The target is a helix-turn-helix type 11 domain-containing protein. Its site combines a surface of helices and loops with a short strand near the C-terminus, and the binder was an antibody Fv.

Target sequence: MTIKPSKTQTSFLRRLLVAYLIDNDFNTVPKIIDATGMPRRTAQDTIKALHEIEVKIEQSARGEYRITDWGAVNKDWVKNNLRHVCEVLSYLNVEI

Starting design: VH: QITLKESGPTLVKPTQTLTLTCTVSGFDLAKSFIHWIRQPPGKALEWLGVIINEKFKAYNAAFMSRLTITKDNSKNQVVLTMNNMDPVDTATYYCARAGEDSPSFAYWGQGTLVTVSS VL: DIQMTQSPSSLSASVGDRVTITCKASQDIGIDIAWYQQKPGKAPKLLIYDVSNRATGVPDRFSGSGYGTDFTFTISSLQPEDIATYFCQQDSGRPYTFGQGTKLEIK

A model of the two together, with the target as the first chain:
């Protein structure tokens, strides 16, 4: 593909990826960073921005996150399209 | 009590393959990322790579062509393999784990010095 | 890769002195810096993370400050047991990179 993904596309897909990771036991900032290689600020900002796509999370006293409501997001689509999501985001050193 | 310990040969000849084992206890290895970090004598530490499983692992691009990290959860072991060793690879090799609050390395093994010479 | 440049490379001070070590990052890393103590033949020990948070069990004479590219590590009153090499690490992005270290000696 010769077309560079838009910021709107990458922002949305990153939120989906982070939500998926939280739901699959990569539920702290260090684990999300280690799983994806994304910059630390990006991981923190993406977690903070989940509410913008109506995905609701809780954080424990130990900094562990949990998804409490997926809102309108189809988590089966996210699970089944993880390779595409990672390719668009250029997280190619991760085999999800 | 969280512990990590590196083991393996201390002397390797140029062109040979290095294999180091990190044995852990006191935490669930299956749910933990383990990092490898080395320190050449008198020089800065170098991050080598990280693994939790075969789907989630990454290597420093500078070492990627020679480096393999694998994990055996049943043995509480993480294994570093580095091919084609050279005298510049002489270093103390550490395995490490991040803390819960940041990506910084709160838990380290004691380290093992690997000397590469003829 | 983000370069971490530390100064000075060595430092000699007396017990009770205030000691200051600096790190500069080659790009903005926000607060994403840690400081380690390493004694000869030992693994690094995490002292400070996220610029200014002391790790568990670290005495309050150790502190850090800074933001962006310029960071400072301070020992407010040097003790004999503080003889070690100290170094910074950025954890803003992979690969994680480390300063070359400052060797601290007691006069």
């Amino acid at each position: 593909m010769t077309i560079k993904p838009s910021k709107t596309q990458t922002s949305f897909l990153r939120r989906l990826l982070v939500a998926y990771l939280i739901d699959n036991d990569f539920n702290t900032v260090p684990k999300i960073i280690d799983a994806t290689g994304m910059p630390r600020r990006t991981a923190q900002d993406t977690i903070k921005a989940l509410h913008e796509i109506e995905v609701k999370i809780e954080q424990s006293a130990r900094g562990e996150y949990r998804i409490t409501d997926w809102g309108a997001v189809n988590k089966d689509w996210v699970k089944n399209n993880l390779r595409h999501v990672c390719e668009v985001l250029s997280y190619l050193n991760v085999e999800i | 009590q969280i512990t990590l310990k590196e083991s393996g040969p201390t002397l390797v000849k140029p062109t040979q393959t290095l294999t180091l084992t990190c044995t852990v206890s006191g935490f669930d290895l299956a749910k933990s990322f383990i990092h490898w970090i080395r320190q050449p004598p008198g020089k800065a530490l170098e991050w080598l790579g990280v693994i939790i499983n075969e789907k989630f692992k990454a290597y420093n691009a500078a070492f990627m062509s020679r480096l393999t990290i694998t994990k055996d959860n049943s043995k509480n072991q993480v294994v570093l393999t580095m091919n084609n060793m050279d005298p510049v690879d002489t270093a103390t090799y550490y395995c490490a784990r991040a803390g819960e609050d940041s990506p910084s390395f709160a838990y380290w093994g004691q380290g093992t010095l690997v000397t590469v010479s003829s | 890769d983000i370069q971490m440049t530390q100064s000075p490379s060595s430092l000699s001070a007396s017990v009770g002195d205030r000691v200051t070590i600096t790190c500069k990052a080659s790009q903005d890393i926000g607060i994403d810096i840690a400081w380690y103590q390493q004694k000869p033949g030992k693994a690094p020990k995490l002292l400070i993370y996220d610029v200014s948070n002391r790790a568990t069990g670290v005495p309050d004479r150790f502190s850090g400050s800074g933001y962006g590219t310029d960071f400072t590590f301070t020992i407010s009153s040097l003790q004999p047991e503080d003889i070690a090499t100290y170094f910074c690490q950025q954890d803003s992005g992979r690969p994680y990179t480390f300063g070359q270290g400052t060797k601290l000696e007691i006069k």

Structures and outcomes here were computed, so each effect on binding is a plausible guess rather than a measurement. Numbering is sequential along each chain; binder residues are marked heavy or light, and all others are the target's.

At the start, heavy Phe33, Ile52 and Phe56 covered a hydrophobic patch around target Phe26 and Ala35. Heavy His35 and light Tyr96 hydrogen-bonded to target Asp34, and light Arg94 to its backbone. Light Asp32, Asp50 and Asp91 formed salt bridges with target Arg40.

## Light 32

Tyrosine in place of light Asp32, in CDR-L1, was computed to be favorable. The salt bridge to target Arg40 gave way to a ring lying against Arg40 and Arg41, and heavy Lys31 gained a salt bridge to target Asp25. Aromatic rings suit arginine's flat guanidinium group, which may have outweighed the lost charge. This variant became the baseline, the design on which further mutations were made.

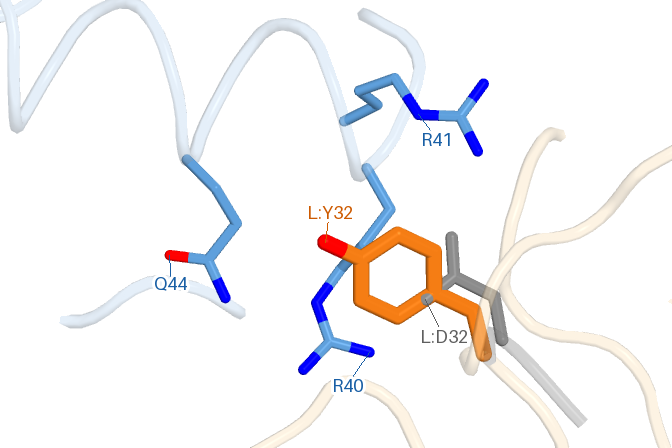
Tyrosine (orange) in place of light Asp32 (gray), with target Arg40, Arg41 and Gln44 (blue). Here and below, any dashes link polar atoms that lie close in one sampled model; the text counts only contacts that most of the models share.

## Heavy 33 and 54, light 32 and 94

With proline in place of heavy Phe33, lysine in place of heavy Glu54, glutamate in place of light Tyr32 and phenylalanine in place of light Arg94, predicted affinity fell sharply. The complex could not be modelled reliably. Heavy Glu54 had only grazed the target, but the other three had supplied packing or a backbone hydrogen bond. No single mutation could be blamed, and none was kept.

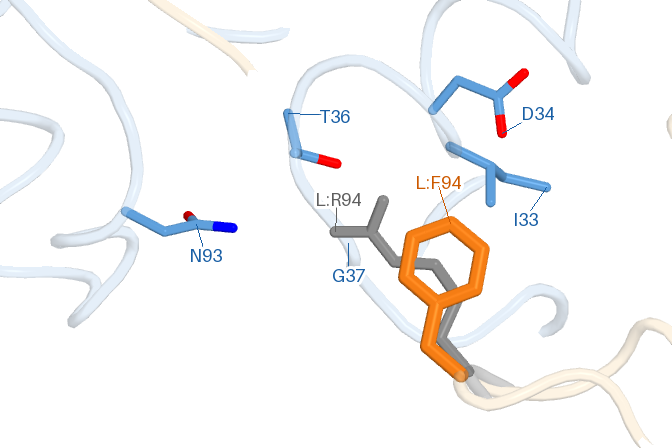
Phenylalanine in place of light Arg94, overlaid on the earlier pose near target Asp34 and Gly37.

## Light 96

Arginine in place of light Tyr96, in CDR-L3, left predicted affinity about level. The hydrogen bond to target Asp34 became a salt bridge, but heavy Lys31 lost its bridge to target Asp25, and light Tyr32 left target Arg41. Gains and losses may have cancelled; the baseline stayed.

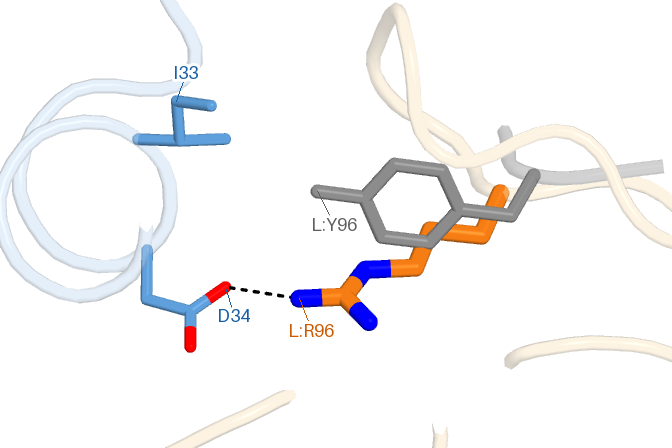
Arginine in place of light Tyr96, with target Ile33 and Asp34.

## Light 94

Tyrosine in place of light Arg94, in CDR-L3, underperformed badly in silico and was dropped. Arginine had hydrogen-bonded to the backbone of target Asp34, whereas this variant gave no dependable structure. A rigid ring probably could not reproduce arginine's reach to the backbone.

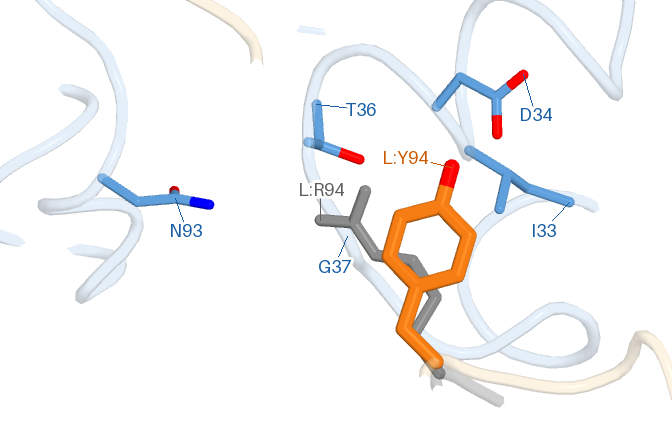
Tyrosine in place of light Arg94, overlaid on the earlier pose near target Asp34 and Thr36.

## Heavy 33 and 56, light 30 and 96

A variant with proline in place of heavy Phe33, leucine in place of heavy Phe56, aspartate in place of light Gly30 and arginine in place of light Tyr96 came out ahead in the prediction. All four were carried forward.

The binder shifted. Heavy Pro33 rested against target Phe26, Asp34 and Ala35, while heavy Leu56 traded phenylalanine's broad hydrophobic contacts for target Leu92. Heavy Lys57 gained a main-chain hydrogen bond with target Asn93. Light Asp30 made no lasting contact, and light Arg96 only brushed the target. Smaller side chains may have let CDR-H2 settle against the strand, though no mutation could be credited alone.

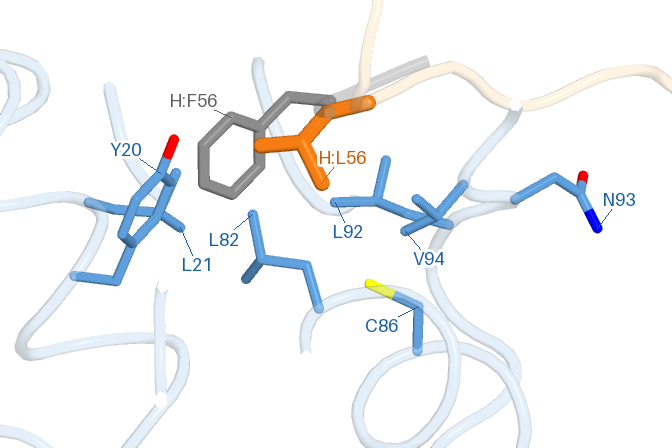
Leucine in place of heavy Phe56 near target Leu82 and Leu92, with the old binder overlaid on the new pose.

## Heavy 58

For asparagine in place of heavy Ala58, in CDR-H2, the predicted effect was strongly negative. Alanine had sat against target Leu92; asparagine made only glancing contacts. Heavy Leu56 also lost target Leu92, and heavy Lys57 its salt bridge to target Glu95. A larger, polar group apparently fitted this hydrophobic spot poorly, and alanine stayed.

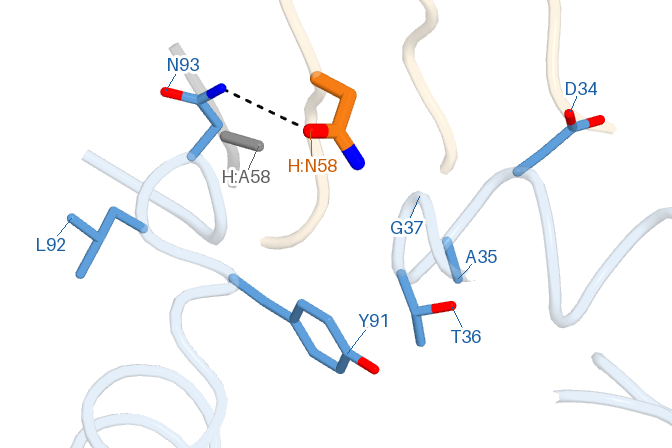
Asparagine in place of heavy Ala58, with target Ala35, Leu92 and Asn93.

## Light 32 again

Phenylalanine in place of light Tyr32 came out behind in the prediction. The ring still met target Arg40 and added Arg41, but heavy Lys57 lost its bond to target Asn93, and heavy Ala98 its contact with target Asp34. The hydroxyl seemed to matter, although the local contacts did not show why. Tyrosine was retained.

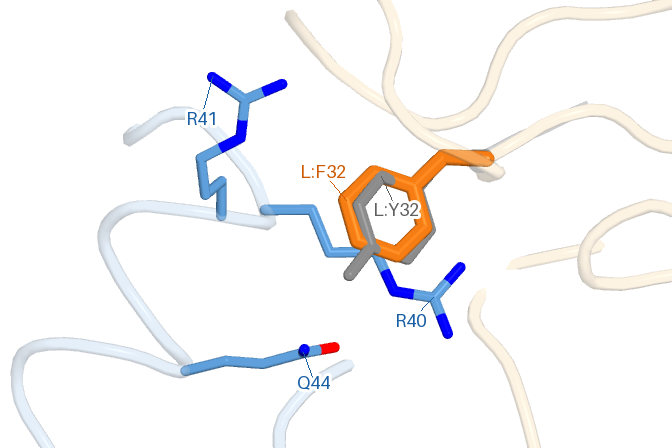
Phenylalanine in place of light Tyr32 near target Arg40 and Arg41, with the old binder overlaid on the new pose.

## Light 94 again

Leucine in place of light Arg94 was computed to be highly unfavorable and was discarded. By now arginine hydrogen-bonded to the backbone of target Asp34, Ala35 and Thr36. Leucine's side chain cannot donate such bonds, which probably explains why no credible complex emerged.

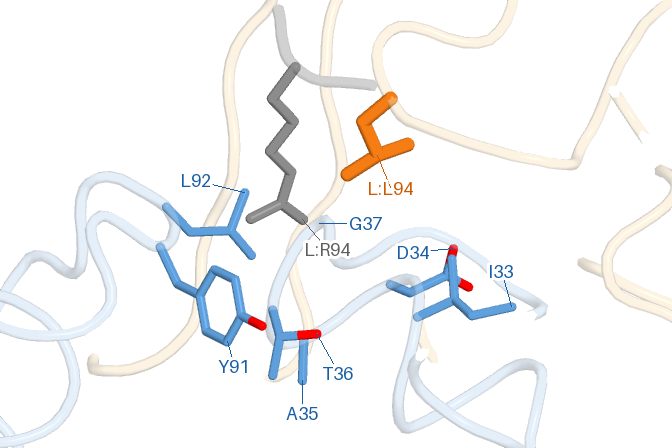
Leucine in place of light Arg94, with target Asp34, Ala35, Thr36 and Gly37.

## Heavy 52

With leucine in place of heavy Ile52, in CDR-H2, predicted affinity rose. Leucine preserved the contacts with target Phe26 and Ala35 and also reached Leu92. Branching farther from the backbone presumably matched the patch better at the same size. The mutation joined the baseline.

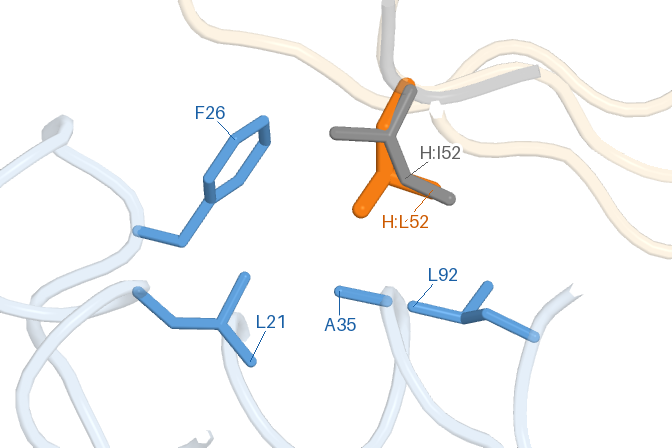
Leucine in place of heavy Ile52, with target Phe26, Ala35 and Leu92.

## Light 93

Threonine in place of light Gly93, in CDR-L3, was computed to be roughly neutral and was not kept. Glycine had skimmed target Gly37, and threonine found no stable partner. A salt bridge from heavy Lys31 to target Asp25 appeared without evident benefit.

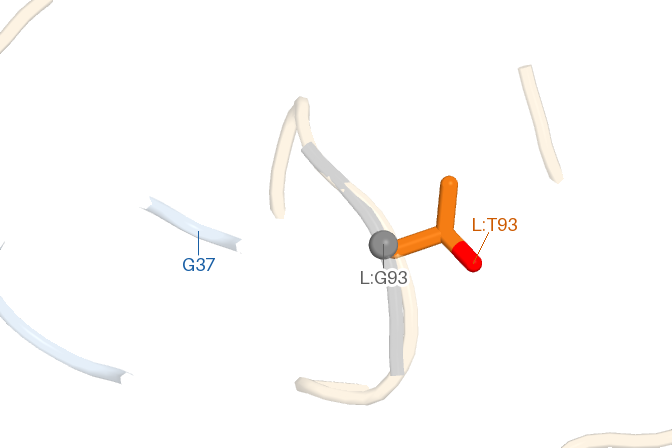
Threonine in place of light Gly93, with target Gly37.

## Heavy 33 and 59, light 50 and 96

Tyrosine in place of heavy Pro33, alanine in place of heavy Tyr59, glutamate in place of light Asp50 and isoleucine in place of light Arg96 together underperformed severely in silico. No trustworthy pose resulted, and the baseline stood. The first three positions had provided packing around target Phe26, a hydrogen bond to Glu95 and a salt bridge to Arg40, respectively. Crowding at heavy 33 was one possible cause, but it was not tested alone.

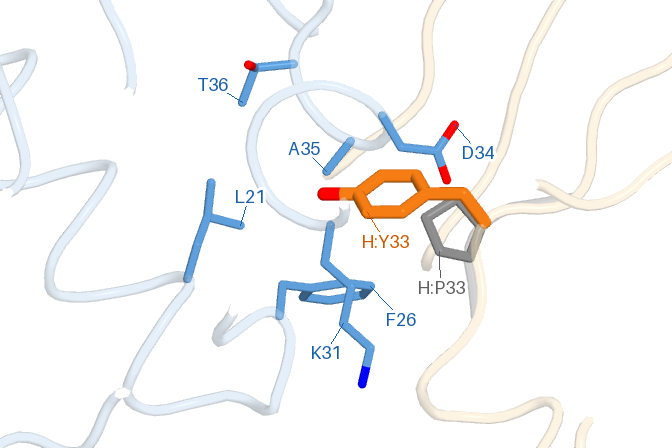
Tyrosine in place of heavy Pro33, overlaid on the earlier pose near target Phe26, Asp34 and Ala35.

## Light 91

Asparagine in place of light Asp91, in CDR-L3, had a positive predicted effect and was adopted. The aspartate had already lost its original salt bridge, and asparagine merely grazed target Pro39. Light Tyr32, however, gained contact with target Pro39 and a hydrogen bond to the Arg41 backbone. Heavy Leu56 reached target Leu82, while heavy Tyr59 lost its bond to target Glu95. Removing a charge with no target partner may have let neighboring residues settle closer.

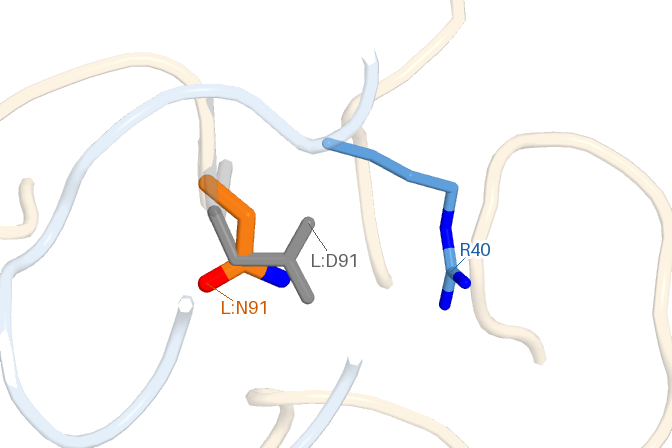
Asparagine in place of light Asp91, with target Arg40.

## Heavy 100

Aspartate in place of heavy Glu100, in CDR-H3, came out about even in the prediction. Both acids only brushed target Pro30, so length probably mattered little. Glutamate remained.

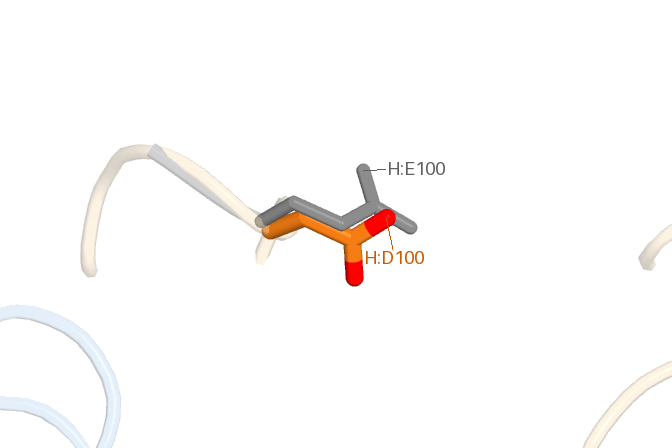
Aspartate in place of heavy Glu100, with no target residue close enough to draw.

## Heavy 53, light 31 and 51

Threonine in place of heavy Asn53, threonine in place of light Ile31 and asparagine in place of light Val51 jointly outperformed the baseline in silico. None of these CDR positions engaged the target consistently before or after, so contacts did not explain the gain. All three were kept.

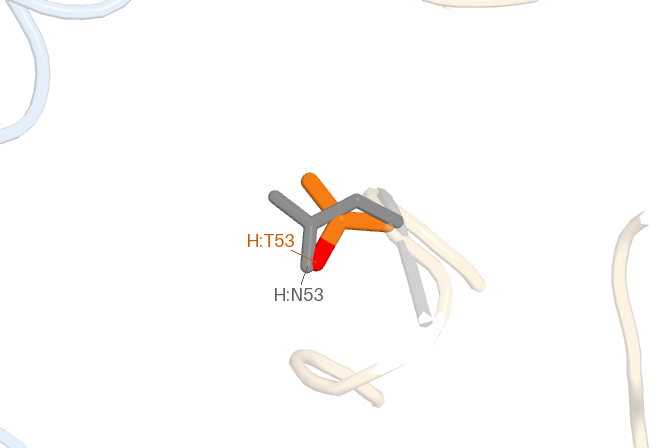
Threonine in place of heavy Asn53, with no target residue close enough to draw.

## Heavy 56

With tyrosine in place of heavy Leu56, predicted affinity fell steeply. Leucine had rested against target Leu82; the variant could not be placed with confidence. Phenylalanine had fitted here in the starting pose, so the shifted interface may have left less room for a ring, or the hydroxyl may have suited the hydrophobic surface poorly. Leucine stayed.

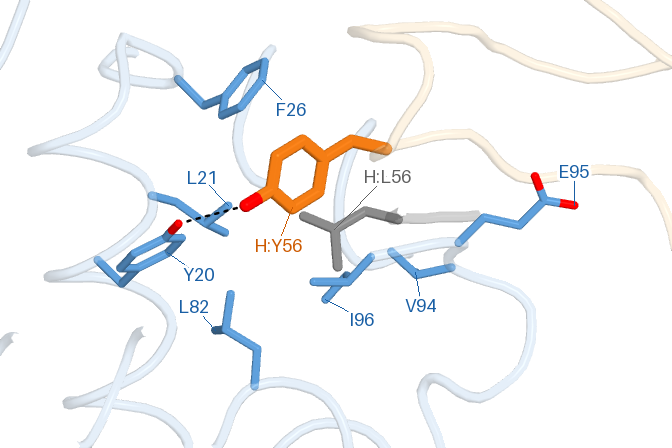
Tyrosine in place of heavy Leu56, with target Leu21, Phe26, Leu82 and Val94.

## The resulting design

The best design was the variant that added heavy Thr53, light Thr31 and light Asn51. It also carried heavy Pro33, Leu52 and Leu56, and light Asp30, Tyr32, Asn91 and Arg96. It came out far ahead of the start in the prediction, with a confidently modelled interface.

Final design: VH: QITLKESGPTLVKPTQTLTLTCTVSGFDLAKSPIHWIRQPPGKALEWLGVILTEKLKAYNAAFMSRLTITKDNSKNQVVLTMNNMDPVDTATYYCARAGEDSPSFAYWGQGTLVTVSS VL: DIQMTQSPSSLSASVGDRVTITCKASQDIDTYIAWYQQKPGKAPKLLIYDNSNRATGVPDRFSGSGYGTDFTFTISSLQPEDIATYFCQQNSGRPRTFGQGTKLEIK

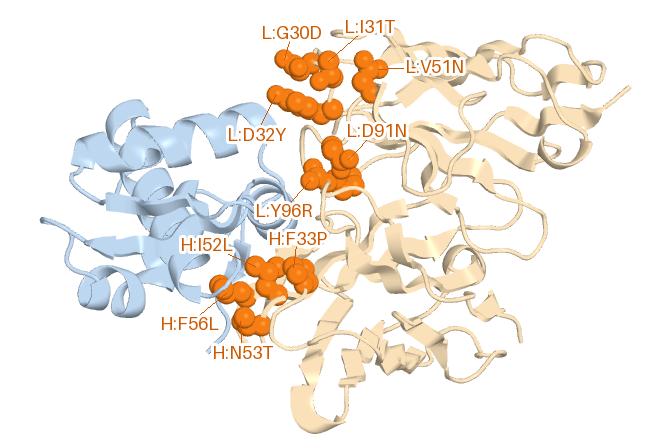
The final complex, with the target pale blue, the binder pale orange and side chains that differ from the start as orange spheres.

## What the target wants

The predictions favored compact nonpolar side chains over target Phe26, Ala35, Leu82 and Leu92: leucine at heavy 52, alanine at heavy 58 and, as part of a combined change, proline at heavy 33 and leucine at heavy 56. Beside them, heavy Lys55 and Lys57 paired backbone to backbone with target Glu95 and Asn93.

Around target Asp34, the favored designs kept hydrogen-bond donors: heavy His35, which was never varied, and light Arg94, which held the backbone of target residues 34 to 36. Near target Arg40, the predictions preferred tyrosine at light 32 and neutral asparagine at light 91, with light Asp50 supplying the salt bridge.

They argued against aromatic or aliphatic replacements for light Arg94, tyrosine at heavy 56, asparagine at heavy 58 and removal of the light Tyr32 hydroxyl.